# Fitting a helical minibinder to a bacterial Nudix protein

A tryptophan on a β-strand offers its broad indole ring at one side of this binding site. Beyond it, nonpolar side chains stretch across the strands toward an acidic loop. The target is a bacterial Nudix hydrolase domain-containing protein, and the 90-residue minibinder meets it with two helices.

Target sequence: MPAVLVYARRSGRVLMIHRDARDQASDYHSGKWNGLGGKCEPDESPRQTAKRELREESGLDLAEESFRPLGVLQFPNFKAHKSEDWLAFVFTVDVPDAAQVLGGPEGSLHWIPDSDVPSLALWKGDALFLPYVLAQRPFIGTIWYEGEEVSRHWIQVLS

Starting binder: GSSSSDDDEEAKKYLLRVIQKTADDVKGRPPDTAKARRARRHLIRMLIMAAELLLEAIERSGSSSSSSSSMMSSLRDLLRELEEMLRRSQ

In silico complex, binder last:
């Protein structure tokens, strides 16, 4: 299953989504911070998917060519779709300072200083590769989840 | 490195398998619109990038095991195939 992760960047900050309590009485159980992204649609390239997901989740509508590939991550038997391997293409995109971000119904969006990202309540797998995103260093890896825990991982930075 | 050599090897084998599977799926899905053809070309380029990154990672490990040699040979074959697919799509 081809998918994308998108990290929009502006002035030493990265756009993150915080899944908050808006959906239900006990929805504070999420509390995680994520990058933006999703599955590729049947007739979409990964770069087109990155553009669409960013626009849908944040209102940012940036040129397709400005989405730069940075890394590749595989998630075997991703927990939501057992027996389905996900191949995620990781993109970054530089956002003009004047651009305004519009949050969606599923969570709030925040420009997080790069230095504050390690302090966020991240998914454990995201904590393993986000330093390479922040440093703009190409990487490739595999992350096995069991529930919310990373059972195994391999990540190689390549520059 | 951060994990045992057995864990690293399994990760690389698994990743090779999924890149190959995705490439096979691309070959089995003929594009029927200009939009679909562009999307296909871009996915092929992304698979080339993935295969090149994996090949570099295996080479940097310095292992000369039969498993590593087999993976590198498979990756080079896959890259040749993907590059041919890309050239035909232009």
């Amino acid at each position: 299953m081809p998918a994308v992760l998108v990290y929009a960047r502006r002035s030493g900050r990265v756009l993150m989504i915080h899944r908050d309590a808006r959906d239900q009485a006990s929805d504070y159980h999420s509390g995680k911070w994520n990058g933006l992204g999703g599955k590729c649609e049947p007739d979409e390239s990964p770069r087109q998917t990155a553009k669409r997901e960013l626009r849908e989740e944040s209102g940012l509508d940036l040129a397709e060519e400005s989405f730069r590939p940075l890394g590749v991550l595989q998630f075997p038997n991703f927990k939501a779709h057992k027996s389905e391997d996900w191949l995620a293409f990781v993109f970054t995109v530089d956002v003009p300072d004047a651009a305004q971000v519009l949050g969606g119904p599923e969570g709030s969006l925040h420009w997080i200083p790069d230095s504050d990202v390690p302090s966020l309540a991240l998914w454990k797998g995201d904590a393993l590769f986000l330093p390479y995103v922040l440093a703009q260093r190409p990487f490739i890896g595999t992350i096995w989840y069991e529930g919310e825990e990373v059972s195994r991982h391999w990540i190689q930075v390549l520059s | 490195g951060s994990s045992s050599s057995d864990d690293d090897e399994e990760a690389k084998k698994y990743l090779l398998r999924v890149i190959q599977k995705t490439a096979d799926d691309v070959k089995g899905r003929p594009p029927d619109t200009a939009k679909a053809r562009r999307a296909r070309r871009h996915l092929i380029r992304m698979l080339i990038m993935a295969a090149e990154l994996l090949l570099e990672a295996i080479e940097r490990s310095g292992s000369s095991s039969s498993s590593s040699s087999s993976m590198m040979s498979s990756l080079r074959d896959l890259l040749r195939e993907l590059e041919e697919m890309l050239r035909r799509s232009q």

All structures and binding changes here are computed predictions, not measurements. Each round makes substitutions in the working design, the best binder so far, and they carry forward only where stated.

## Along helix 2

Round 1 makes A39→K, replacing an alanine that rests against target E44 and S45. This is predicted to weaken binding greatly. No reliable bound arrangement emerges; despite the acidic neighbors, lysine may simply be too long.

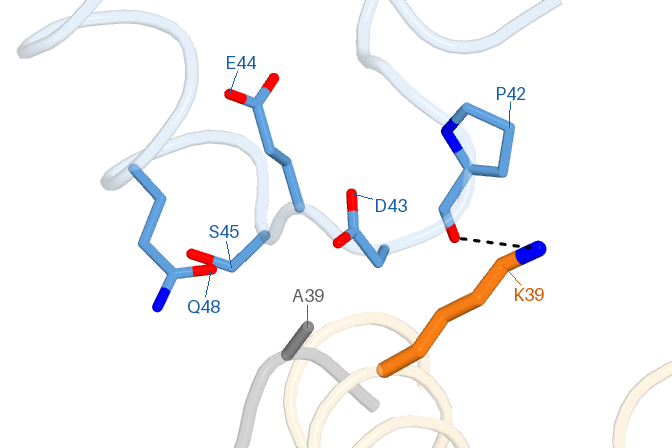
A39→K near target D43, E44 and S45, with the old side chain gray, the new one orange and target residues blue. Here and below, any dashes link polar atoms that lie close in one sampled model; the text counts only contacts that most of the models share.

Round 2 makes R60→L, where arginine lies against target L158. The substitution is predicted to strengthen binding and joins the working design. Leucine only grazes target Q156 and L158, while binder A36 gains contact with target D43. Shedding arginine's charge may matter more than any new packing.

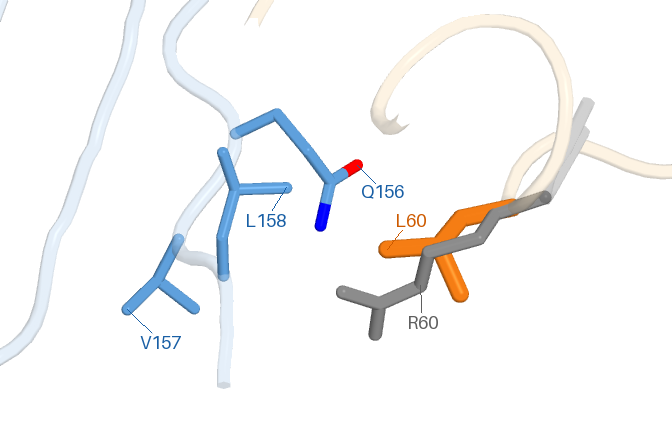
R60→L beside target Q156, V157 and L158.

In round 3, A39→V/E56→M alters the alanine on target E44 and S45 and the glutamate on target L158. Predicted binding weakens sharply. Both positions keep their partners and valine adds target D43, but binder A36 loses that contact. A branched side chain may crowd the loop, although its effect is not isolated.

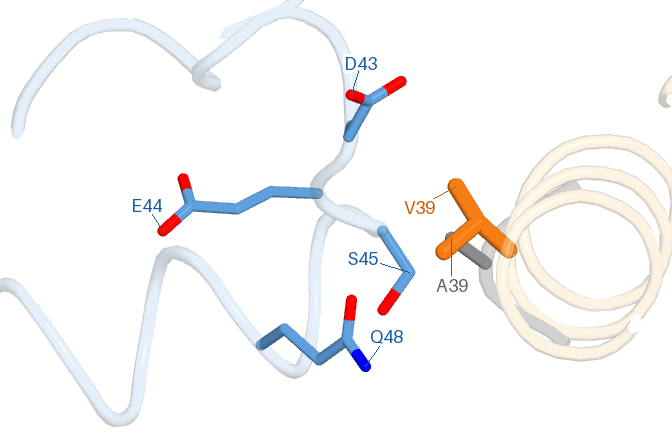
A39→V beside target D43, E44 and S45.

## The central hydrophobic surface

Round 4 introduces M49→T, shortening a side chain that touches target P69. It is predicted to weaken binding substantially. The binder settles differently, with threonine against target P46 and F89, suggesting that methionine's reach helps set the helix's position.

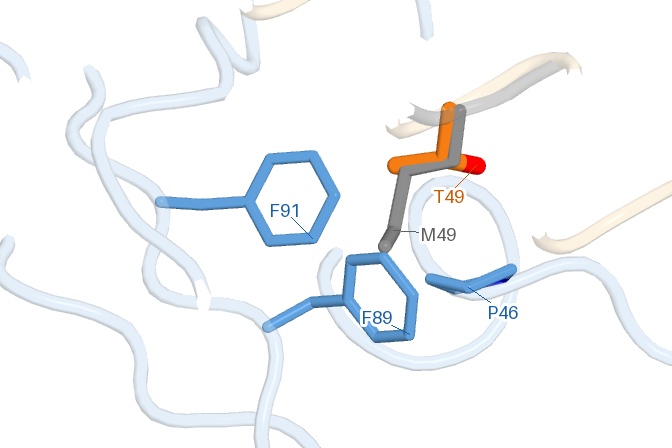
M49→T near target P46, F89 and F91, with the old binder laid onto the new pose.

Round 5 combines L15→Q/L43→Q. Binder L15 contacts target Q74, I140 and W154, and binder L43 contacts target P46 and F89. Modelled binding becomes much weaker. The new Q15 retains target I140 and hydrogen-bonds to target T142 and the G141 backbone, while Q43 finds no steady partner. Those bonds probably cannot repay the lost packing and the cost of stripping water from amides.

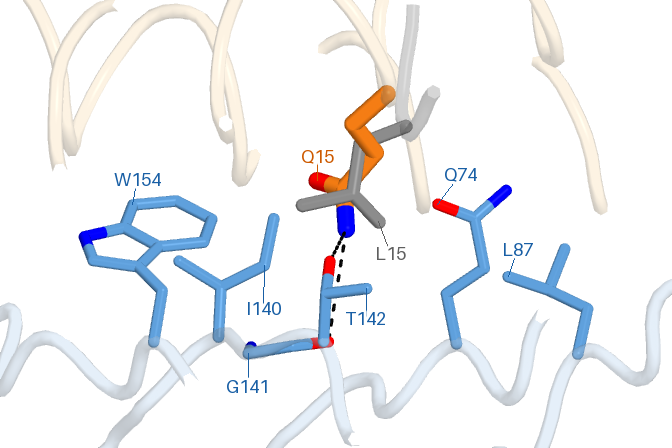
L15→Q among target I140, G141, T142 and W154.

Round 6 makes M46→Q, at a methionine nestled among target P46, P69, F89 and F91. This is predicted to weaken binding. Glutamine keeps all those partners except P69, and binder H42 loses a hydrogen bond to target R47. A polar amide likely suits these nonpolar rings less well than methionine's thioether.

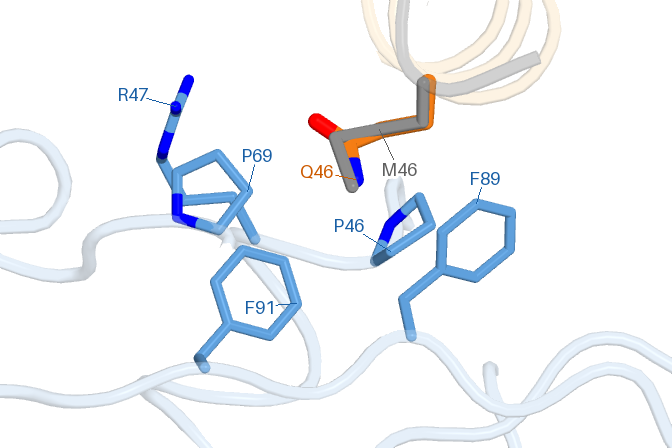
M46→Q among target P46, P69, F89 and F91.

Round 7, A50→W/A57→I, enlarges two alanines, the first facing target V72 and the second target W154 and Q156. A large loss of binding is predicted. The binder cannot be placed with confidence, perhaps because one or both side chains prevent close approach.

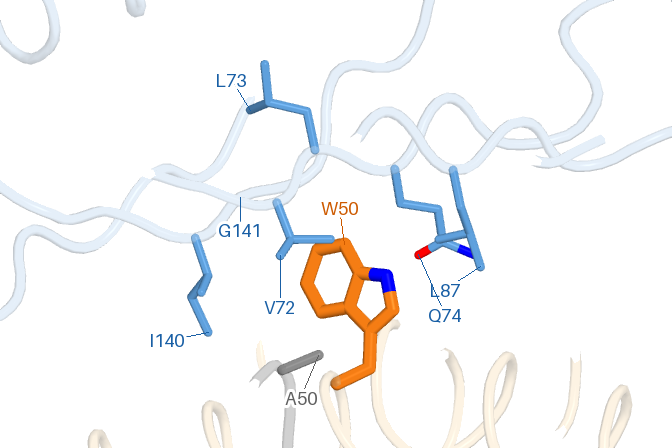
A50→W near target V72, Q74 and I140.

Round 8 makes A50→L/E56→Y, at positions touching target V72 and L158, respectively. The pair is predicted to weaken binding greatly. The binder shifts, leaving leucine just brushing target V72 and tyrosine against target R68 and P138. Bulk at position 50 is a plausible cause, though tyrosine may contribute.

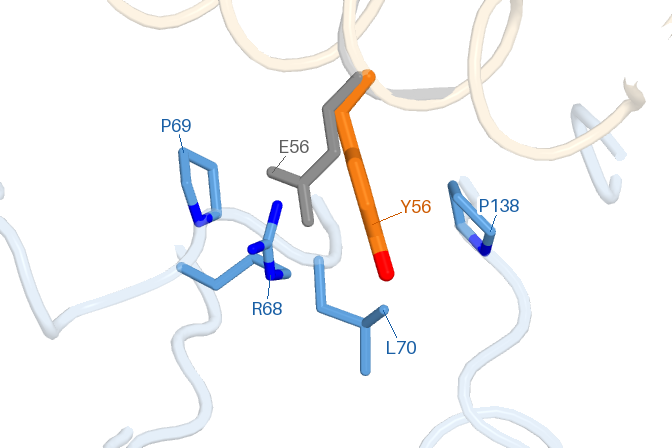
E56→Y near target R68 and P138, with the old binder laid onto the new pose.

## Around target W154

In round 9, L15→R/A57→S replaces the leucine on target Q74, I140 and W154 and the alanine on target W154 and Q156. Computed binding falls steeply, and no convincing complex forms. Burying arginine's charge would be costly, but serine's share cannot be separated.

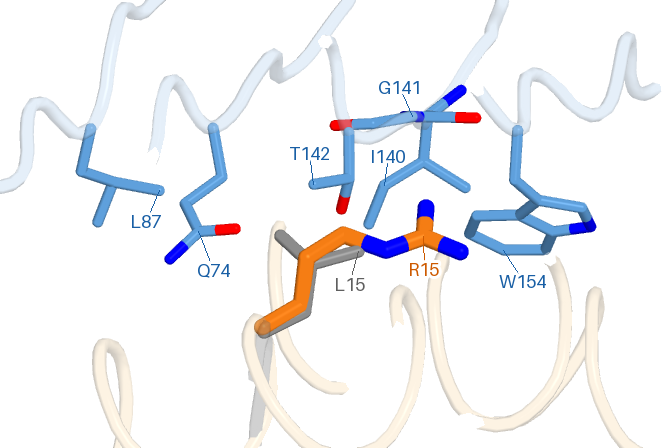
L15→R near target Q74, I140 and W154, with the variant laid onto the earlier design's pose.

Round 10 makes A57→Q alone, again at the alanine against target W154 and Q156. It is predicted to weaken binding severely. There is no dependable structure to inspect, but space that suits a methyl group may not admit glutamine.

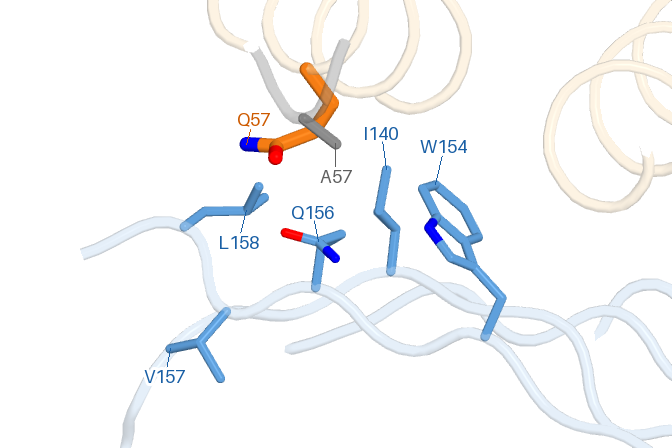
A57→Q near target W154, Q156 and L158.

## The flanks of the interface

Round 11 pairs T22→H/R38→Y. The threonine lightly touches target P2 and L87, and the arginine has no lasting contact. The pair is predicted to strengthen binding, and both enter the working design. Histidine fits against target M1, P2 and L87; tyrosine lies on target Q48 and E64 and hydrogen-bonds to the latter. Binder H42 loses contacts, but the wider footprint seems to compensate. Neither substitution can be credited alone.

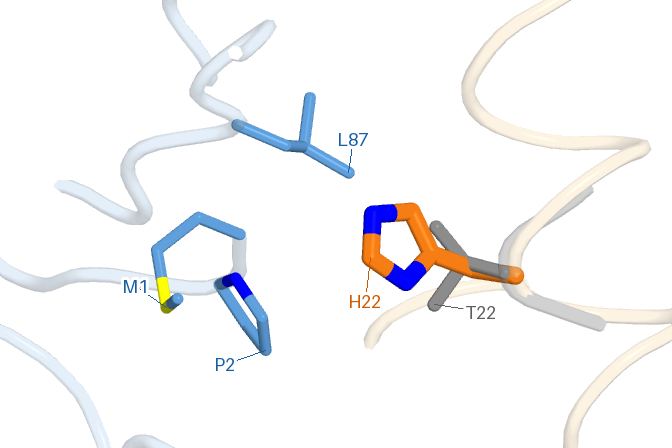
T22→H beside target M1, P2 and L87.

Round 12, E10→R, reverses the charge of a glutamate that touches target W144 and forms a salt bridge with target R152. Predicted binding is essentially unchanged. Arginine keeps the tryptophan contact but sits near the like-charged R152. Water may screen these charges enough that the bridge adds little.

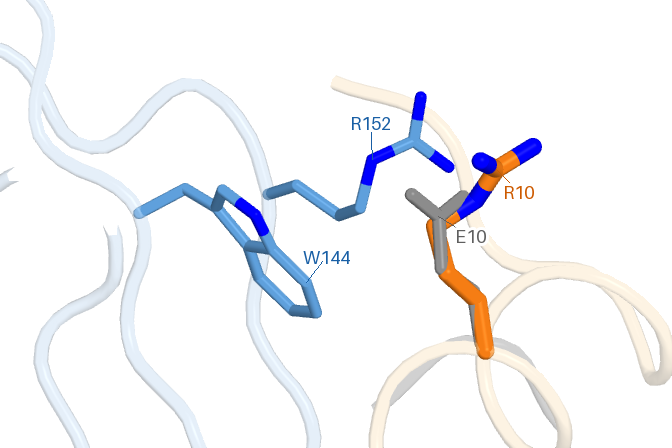
E10→R beside target W144 and R152.

Round 13 makes L54→M, where leucine leans on target W154. Modelled binding stays about level. Methionine contacts target I140 instead, apparently trading one hydrophobic contact for a comparable one.

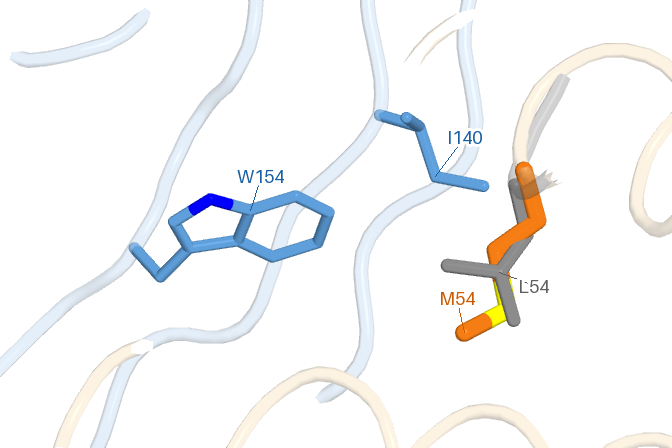
L54→M near target I140 and W154.

Round 14 introduces E56→Q/L60→Q. The glutamate touches target L158, and the leucine skims target Q156, V157 and L158. Little change in binding is predicted. Binder Q56 scarcely reaches target L158, whereas Q60 rests on it and hydrogen-bonds to target S159. Gains and losses may cancel.

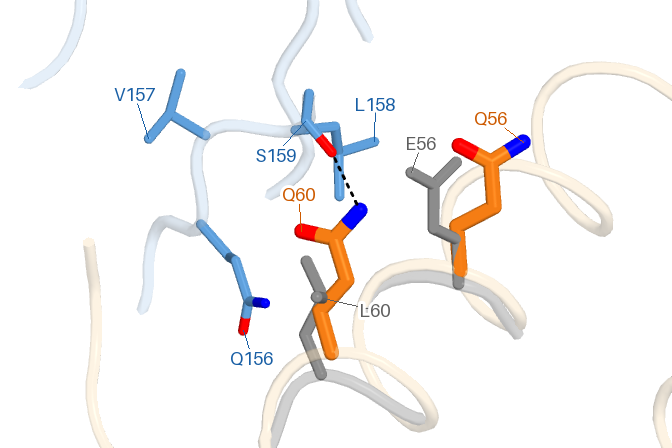
E56→Q/L60→Q beside target Q156, V157, L158 and S159.

In round 15, K12→Q/H42→D changes a lysine on target W154 and a histidine that grazes target S45. Computed binding holds roughly steady. Glutamine keeps the tryptophan contact, and aspartate forms a hydrogen bond to target S45 and a salt bridge with target R47. Binder A11 loses its backbone hydrogen bond to target T142, possibly offsetting these additions.

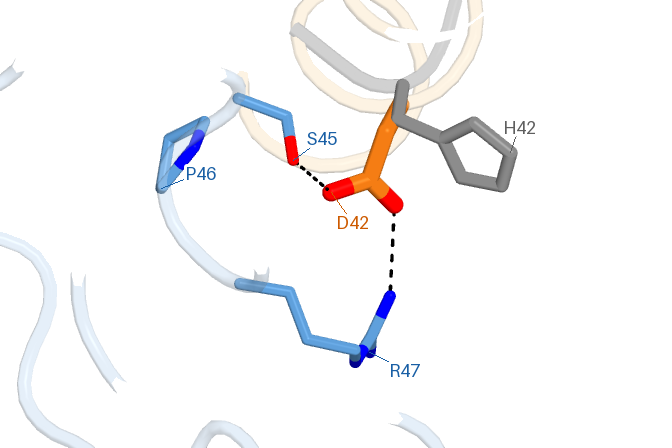
H42→D beside target S45, P46 and R47.

Round 16 makes Y38→W, replacing the tyrosine that contacts target Q48 and hydrogen-bonds to target E64. This is predicted to weaken binding greatly. Tryptophan touches both residues and target S45, but the hydrogen bond disappears. Tyrosine's hydroxyl therefore seems more useful here than a larger ring.

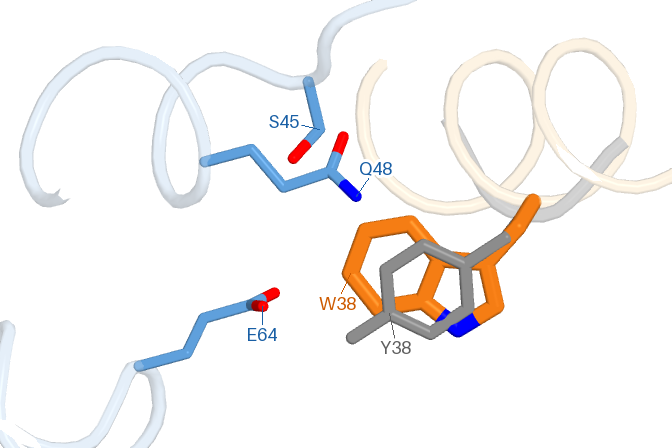
Y38→W beside target S45, Q48 and E64.

Round 17, A36→L/Y38→L, changes the alanine on target D43 and the tyrosine on target Q48 and E64. Predicted binding weakens. Binder L36 retains target D43, and binder K35 gains a salt bridge to it, but L38 hardly reaches target Q48 and loses E64. That loss is a likely cause, though the paired change prevents firm attribution.

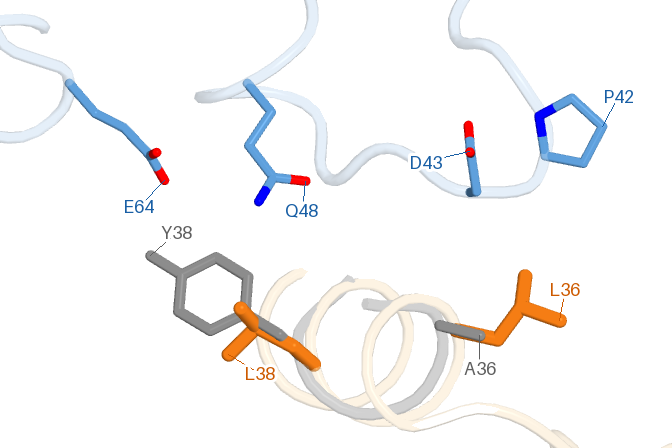
A36→L/Y38→L near target D43, Q48 and E64.

Round 18 makes E10→P, removing the glutamate that touches target W144 and pairs with target R152. Binding is expected to remain about the same. Proline contacts R152 without a salt bridge. It often disrupts helices, but may be tolerated this near the beginning of helix 1.

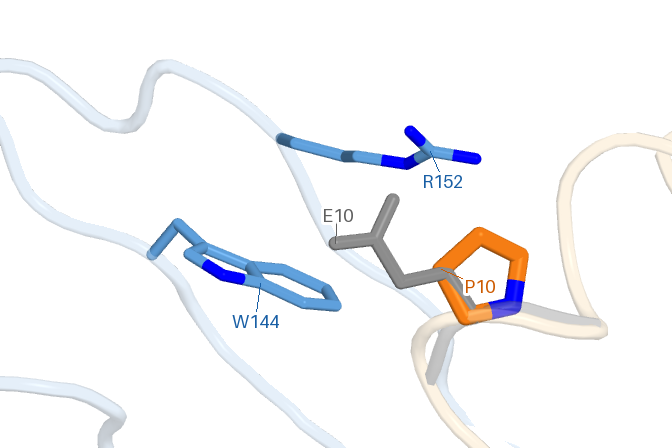
E10→P beside target W144 and R152.

## The whole interface

The best design is that of round 11, carrying T22→H/R38→Y/R60→L. Its complex is confidently modelled, and it is predicted to bind far more strongly than the starting binder.

Final binder: GSSSSDDDEEAKKYLLRVIQKHADDVKGRPPDTAKARYARRHLIRMLIMAAELLLEAIELSGSSSSSSSSMMSSLRDLLRELEEMLRRSQ

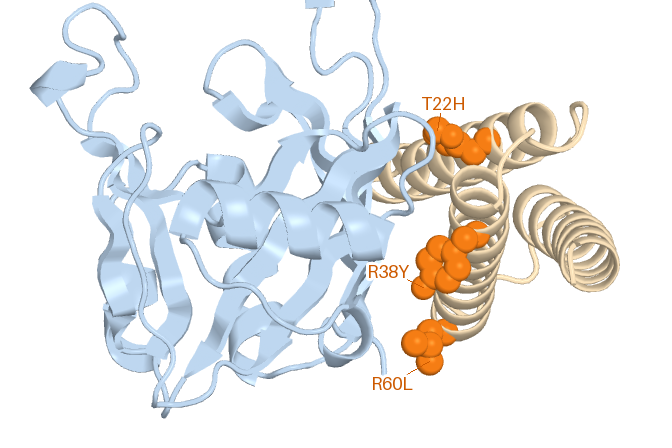
The final complex, with the target pale blue, the binder pale orange and the side chains of T22→H/R38→Y/R60→L as orange spheres.

The predictions favor a nonpolar center. Binder M46 covers target P46, P69, F89 and F91, and binder M49 reaches target P69. Leucines at binder positions 15 and 43 also appear important, although they were changed only in pairs. Alanine is favored where helix 2 approaches closely, at 39, 57 and probably 50.

On the flanks, the predictions favor tyrosine at binder position 38, hydrogen-bonded to target E64, alongside histidine at 22, whose separate contribution is unknown. An uncharged residue appears to suit position 60. Binder positions 10, 12, 42 and 54 tolerate the substitutions tried, and salt bridges there bring no evident advantage.

For predicted affinity, avoid enlarging the close-fitting alanines, placing polar or charged groups on the hydrophobic center, or giving up the tyrosine's hydrogen bond.